Designing a helical minibinder against a YadA-like protein

How can a helical protein cover a surface where greasy side chains lie beside charged and polar ones? Burying nonpolar groups generally helps proteins associate, but polar groups stripped of water need new partners. The target, a YadA-like family protein from Avibacterium, presents this mixture on a set of strands and an adjoining loop.

Target sequence: MKDTDVTNLGQVKSMISGSESRLNSKIDKTDRKLRAGVAGATAIASIPQATMPGRGLVGLGVASYGGQNAVAVGYSRISDNNKVIIKLNAGTNSQGDYSVGAGIGYQW

The starting binder has 91 residues and three helices: DLEKEEKRLVKELAREIKKFSELEAELEKSEKKHEAVKKVLKEMAKEFIKFAIEEIKEEDEPGYEKDIKELKKLIKIYRKFIKKLKKILAQ

Predicted starting complex, target first:
Amino acid sequence: MKDTDVTNLGQVKSMISGSESRLNSKIDKTDRKLRAGVAGATAIASIPQATMPGRGLVGLGVASYGGQNAVAVGYSRISDNNKVIIKLNAGTNSQGDYSVGAGIGYQW
Amino acid sequence: DLEKEEKRLVKELAREIKKFSELEAELEKSEKKHEAVKKVLKEMAKEFIKFAIEEIKEEDEPGYEKDIKELKKLIKIYRKFIKKLKKILAQ
């Protein structure tokens, strides 16, 4: 004779435990990816800017945040008349995600 | 004149950057399209790195001619990846 009350309770407990484990894994993964995203942005922000008219700069940035890290490459250039600035950035992080960015400015 | 052309290209590049950003944001509303967008970002990052390496190697004349050349290259890169994002949107 099968004890259906015990069997049903055991099945429900197993399903709840499995769902909690999957949700915790998703939360942990999301947390790591967000932290890696912050590290990526920080790495890009750490790349030096060209400072001389008519000159370009290729630079590197590295960063850590919340146990994640990132590296980025940047290019910036100032026009000869010192009025236009361009920037390009690309980076990758410890979660395998990529970031790209560009900026343009005028100064006077 | 070359200064006028430079200013025109700066404005054109700004529009392409905005267009790319708006398309990418629209596509990320869908979880189904996330991996396709991630692949485009990876390819674009590689293209940006290639651009930077080529700029290290080039000896160009200074001035507006260099600015125009760089701006045209960047516009071309953005248009390439805008096309890829539009393709994903149409799926």

All structures and binding outcomes here come from computation, and none has been measured. Each candidate is made from the current lead, the best design so far, and compared with it. Edits always refer to the binder.

1. What happens with Y64L, which replaces a tyrosine in helix 3 with leucine? Result: Computed binding goes up. The tyrosine hydrogen-bonds to target N81, whereas the leucine simply rests against it. Binder E6 now hydrogen-bonds to N81, and binder D67 to the backbone of target D80, although binder V10 leaves target I104. The smaller side chain may let other residues settle against this loop. Y64L is carried forward.

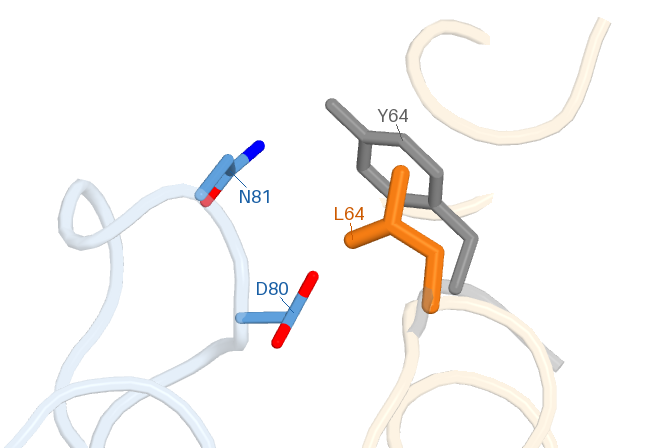
Y64L beside target D80 and N81, with the old side chain in gray, the new one in orange and target residues in blue. Here and below, any dashes link polar atoms that lie close in one sampled model; the text counts only contacts that most of the models share.

2. How does P62R/G63L/K66W fare, altering helix 3 and the loop before it? Result: The calculation strongly disfavors it, and the current lead stays. In the lead, binder P62 contacts target G54, binder G63 grazes target R77 and D80, and binder K66 lies against R77. The candidate cannot be placed reliably, so its contacts are unknown. Replacing both proline and glycine could reshape the loop, but no edit can be singled out.

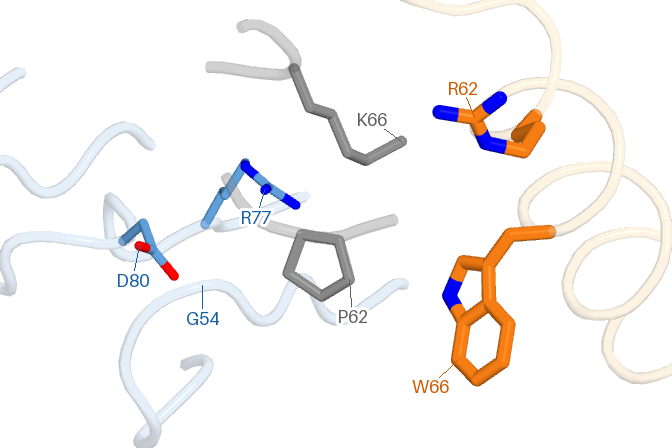
P62R and K66W superimposed on the earlier design's pose, with target G54, R77 and D80.

3. What does F48M do in helix 2? Result: The modelled interaction gets weaker, and the edit is dropped. The phenylalanine spans target L88, A90 and V100, while the methionine keeps only V100. Both are nonpolar, but in this setting a broad, rigid ring seems to cover the patch better than a flexible chain.

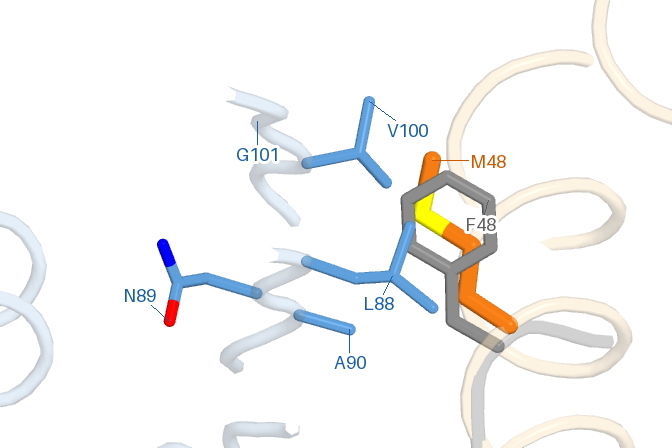
F48M with target L88, N89, A90, V100 and G101.

4. What about E3D/F48M, which also shortens an acidic side chain in helix 1? Result: The pair underperforms in silico and is not kept. Binder position 3 only brushes target N81, before and after, and M48 again holds just target V100. Binder F20 gains V100, but binder L64 leaves N81 and binder D67 nears the like charge of target D80. Judging from candidate 3, F48M probably explains much of the decline.

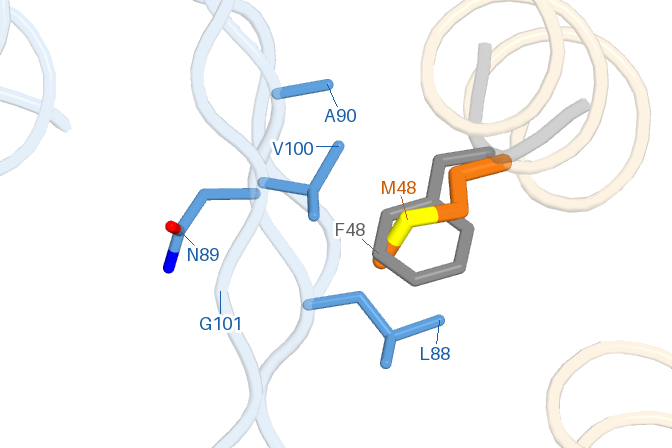
The F48M edit of E3D/F48M, among target L88, N89, A90, V100 and G101.

5. How does the calculation treat K42Y, an aromatic replacement in helix 2? Result: It is predicted to be harmful, so lysine stays. Either side chain lies against target Y98. Elsewhere, binder A52 gains target Y75 and binder G63 gains a backbone hydrogen bond to target D80, while binder F48 and E70 lose their packing against target A90 and Y75, respectively. The ring finds no new partner and may shift the wider fit.

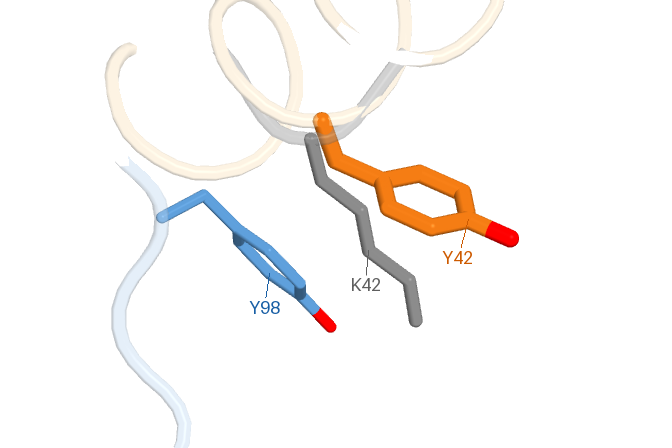
K42Y next to target Y98.

6. What follows from E6D, which shortens a helix 1 side chain by one carbon? Result: Computed binding is about the same, and the current lead is retained. The glutamate's hydrogen bond to target N81 gives way to faint contact with target S79 and V84. Binder D67 loses its salt bridge to target R77 and its bond to the target D80 backbone, while the backbone of binder G63 bonds to D80. The contacts do not clearly explain why these losses cost so little.

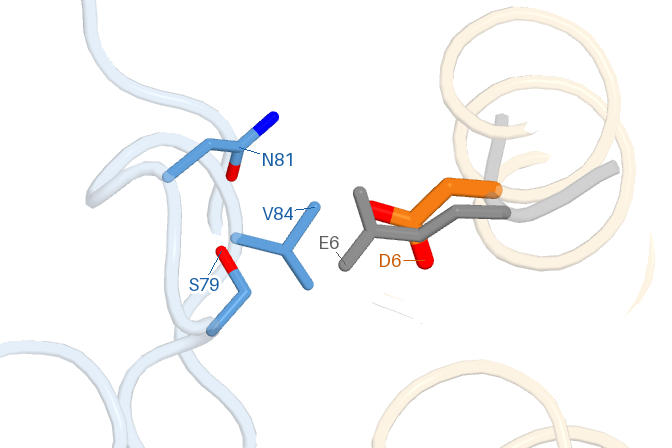
E6D with target S79, N81 and V84.

7. What comes of L13I/F51V/L71G, with an edit in each helix? Result: Computed binding drops sharply, and all are discarded. In the current lead, binder L13 meets target I104, binder F51 meets target Y75 and L88, and binder L71 skims target I86. No dependable placement emerges for the candidate. Lost nonpolar bulk and a flexible glycine within a helix are plausible causes that cannot be separated here.

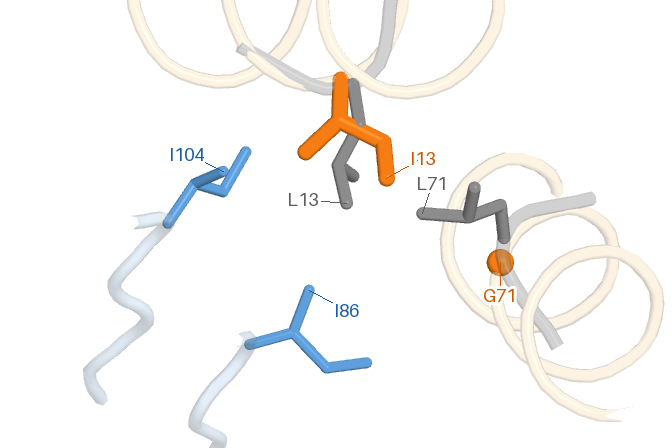
L13I and L71G overlaid on the earlier design's pose, near target I86 and I104.

8. How does F20D/K42Y/P62Q perform, changing helix 1, helix 2 and a loop? Result: It underperforms badly in silico and is set aside. Beforehand, binder F20 has no consistent target partner, while binder K42 and P62 touch target Y98 and G54, respectively. Afterwards the binder's position is too uncertain to read contacts. K42Y is already disfavored alone; a new charge at position 20 or a looser loop may add to the damage.

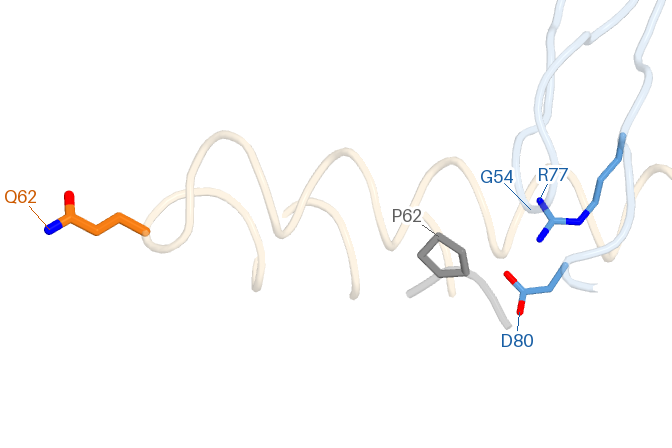
P62Q mapped onto the earlier design's pose, with target G54, R77 and D80.

9. What is the effect of L41M/E55I/K66D in helices 2 and 3? Result: The modelled interaction gets much weaker, leaving the current lead in place. Binder M41 sits more fully against target V100 than leucine does, and binder I55 retains target Y75, but binder D66 loses the lysine's contact with target R77. Binder I49 gains target V73, while binder E6 and L64 release target N81 and binder E70 stops packing against Y75. An acid introduced near an arginine evidently need not form a salt bridge, though the blame cannot be assigned to one edit.

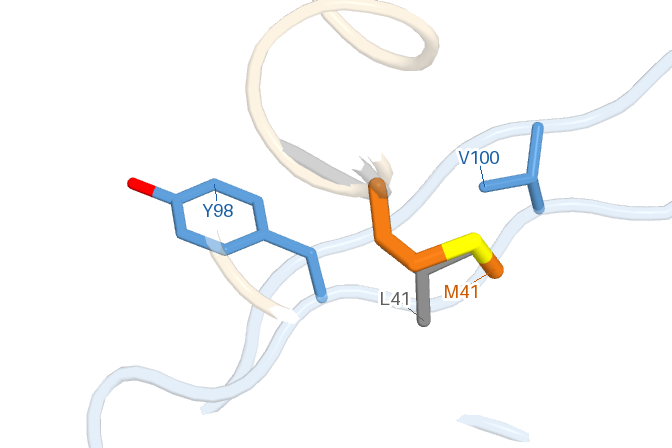
L41M beside target Y98 and V100.

10. Where does L41K/E70V, also in helices 2 and 3, take the design? Result: It is strongly favored by the calculation and becomes the current lead. Binder position 41 stays in marginal contact with target Y98 and V100. Binder E70 has a hydrogen bond to target Y75 and a salt bridge to target R77; valine instead nestles against both residues. Binder F48 gains target N89, binder D60 pairs with target R55, and binder K66 no longer holds its charge near R77, although binder L64 leaves target N81. Nonpolar packing may serve better than a carboxylate that is costly to dehydrate, but neither edit is tested alone.

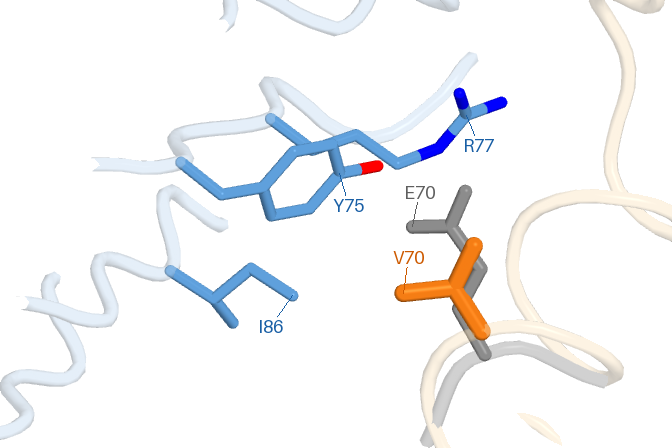
E70V with target Y75, R77 and I86.

11. What happens when helix 2 receives K39E/I49T/I56M? Result: This candidate outperforms the current lead in silico and replaces it. Binder position 39 has no lasting target contact either way. Binder T49 meets target V73 more closely than isoleucine does, and binder M56 keeps target V58. Binder V10 and F20 gain target I104 and V100, respectively, while binder D60 loses its salt bridge. A better overall seating on the nonpolar strands is a reasonable inference, with credit going to the set.

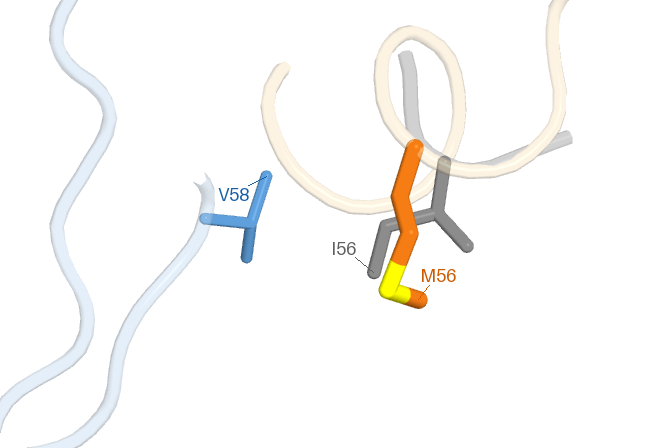
I56M against target V58.

12. How does E28L/F48M/L74I compare, with its edits spread across the helices? Result: It is predicted to be harmless, but offers no clear gain and is not adopted. Binder position 28 remains without a regular target partner. This time binder M48 keeps target L88, A90 and V100, and binder I74 firms up a glancing contact with L88. The cost of F48M therefore seems to depend on its surroundings, whether the companion edits or those already in the lead.

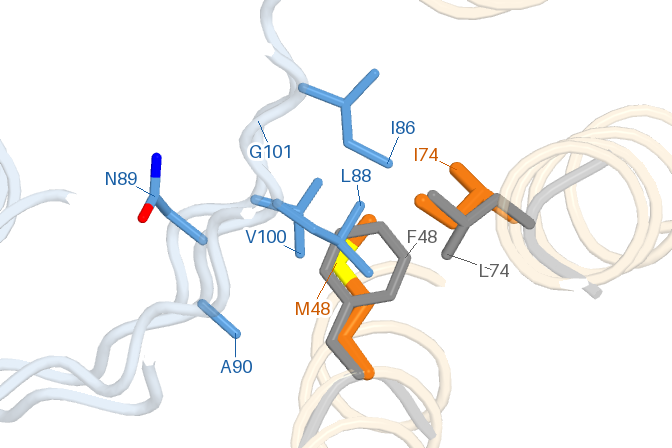
F48M and L74I with target I86, L88, N89, A90, V100 and G101.

13. What does D67N do by swapping an acid for an amide in helix 3? Result: Computed binding goes down steeply, so aspartate stays. Binder D67 forms a salt bridge with target R77, touches target S79 and hydrogen-bonds to the target D80 backbone. Asparagine keeps S79, but makes only a hydrogen bond to R77 and loses the backbone bond. Binder E6 also loses its bond to target N81, and new contacts from binder D60 and L71 do not compensate. Since the shape hardly changes, the negative charge probably matters.

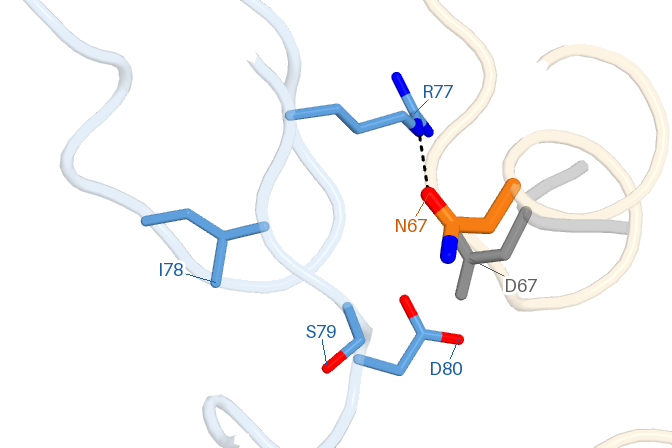
D67N alongside target R77, I78, S79 and D80.

14. What is predicted for E3S/K66R, in helices 1 and 3? Result: The pair is disfavored by the calculation and dropped. Serine loses the hydrogen bond from binder E3 to target N81. Binder R66 still lies against target R77, but brings the positive charges close together. Either change could outweigh the new hydrogen bond from binder E55 to target Y75.

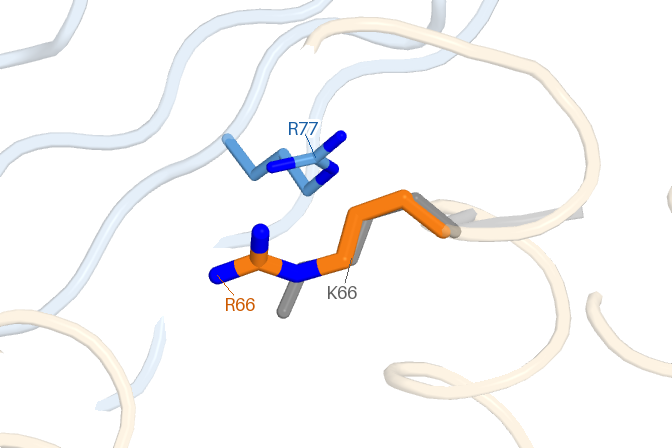
K66R beside target R77.

15. How does the design respond to V10A, a smaller side chain in helix 1? Result: The modelled interaction is essentially unchanged, and valine is retained. Valine touches target V84 and I104, and alanine only V84. Binder E6 gains V84 and a hydrogen bond to target S79, while binder F20 leaves target V100. These gains and losses may roughly cancel.

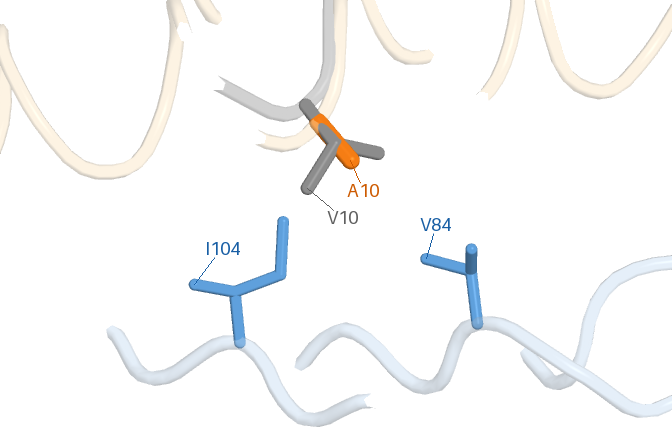
V10A with target V84 and I104.

16. What does L13R/M56F/D67W bring, with a larger side chain in each helix? Result: It is predicted to be very harmful and is rejected. Binder R13 keeps target I104, adding target I86 and hydrogen bonds to the target backbone at K87 and G103. Binder F56 retains target V58. Binder W67 spreads over target R77, I78, S79, V84 and I86, but lacks the aspartate's salt bridge and backbone bond. Binder E6 and V70 also lose their links to target N81 and R77, respectively. Loss of the acid fits candidate 13, although burying an arginine among nonpolar groups could contribute too.

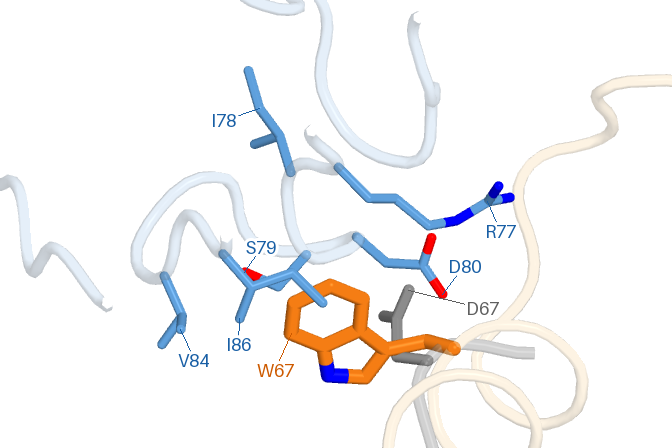
D67W with target R77, I78, S79, D80, V84 and I86.

17. What difference does K42R make, exchanging basic residues in helix 2? Result: Computed binding holds about level, and the current lead stands. Arginine lies against target Y98 just as lysine does. Set beside K42Y, this suggests that a long, flexible, positive side chain suits the position.

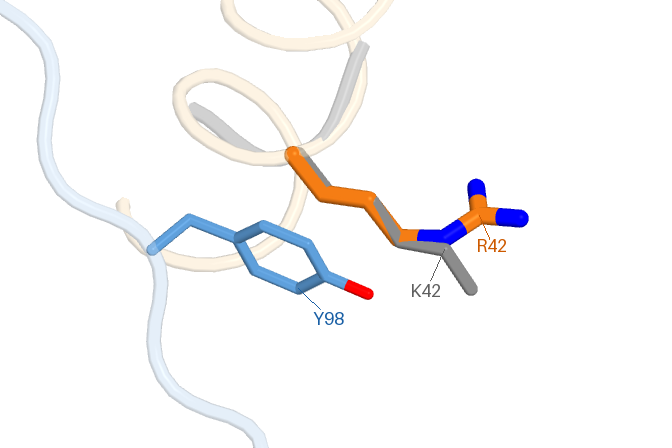
K42R next to target Y98.

The best design overall is candidate 11, which carries K39E/L41K/I49T/I56M/Y64L/E70V. Its predicted binding is far better than that of the starting design, and its interface is modelled with confidence.

Final sequence: DLEKEEKRLVKELAREIKKFSELEAELEKSEKKHEAVKEVKKEMAKEFTKFAIEEMKEEDEPGLEKDIKVLKKLIKIYRKFIKKLKKILAQ

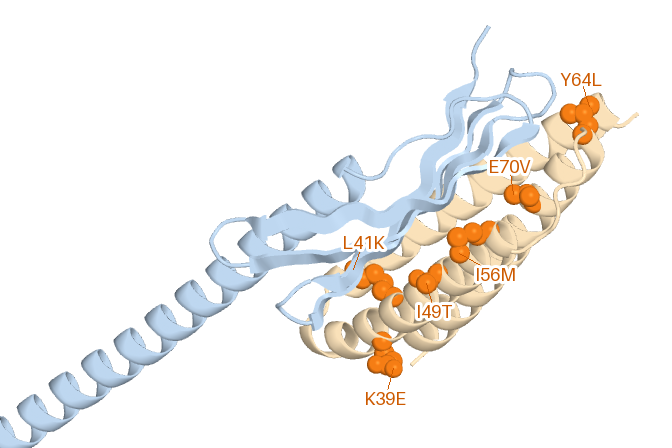
The whole final complex, with the target in pale blue, the binder in pale orange and side chains that differ from the start as orange spheres.

What does this target want from a binder? Across the strands, the predictions favor broad nonpolar coverage. Binder V10, L13 and I17 gather around target I104, binder F20 and M44 meet target V100, and binder Y78 meets target A102. Binder F48 spans target L88, A90 and V100, where phenylalanine is more dependable than methionine. Binder F51 covers target Y75 and L88, with binder T49 and M56 reaching target V73 and V58, respectively.

Around the polar residues, the predictions favor carefully placed charge. The clearest preference is for aspartate at binder position 67, paired with target R77 and the D80 backbone. Binder E3 and E6 hydrogen-bond to target N81, binder K38 pairs with target D97, and lysine or arginine suits binder position 42. Leucine is favored over tyrosine at binder position 64, and valine over glutamate at 70, at least alongside L41K.

The predictions argue against neutralizing binder D67 or putting tyrosine at position 42. Less directly, combined edits warn against crowding target R77 with positive charge, remodelling the binder's proline-glycine loop and stripping large nonpolar residues from its helices. Extra contact from bulky side chains does not by itself improve computed binding.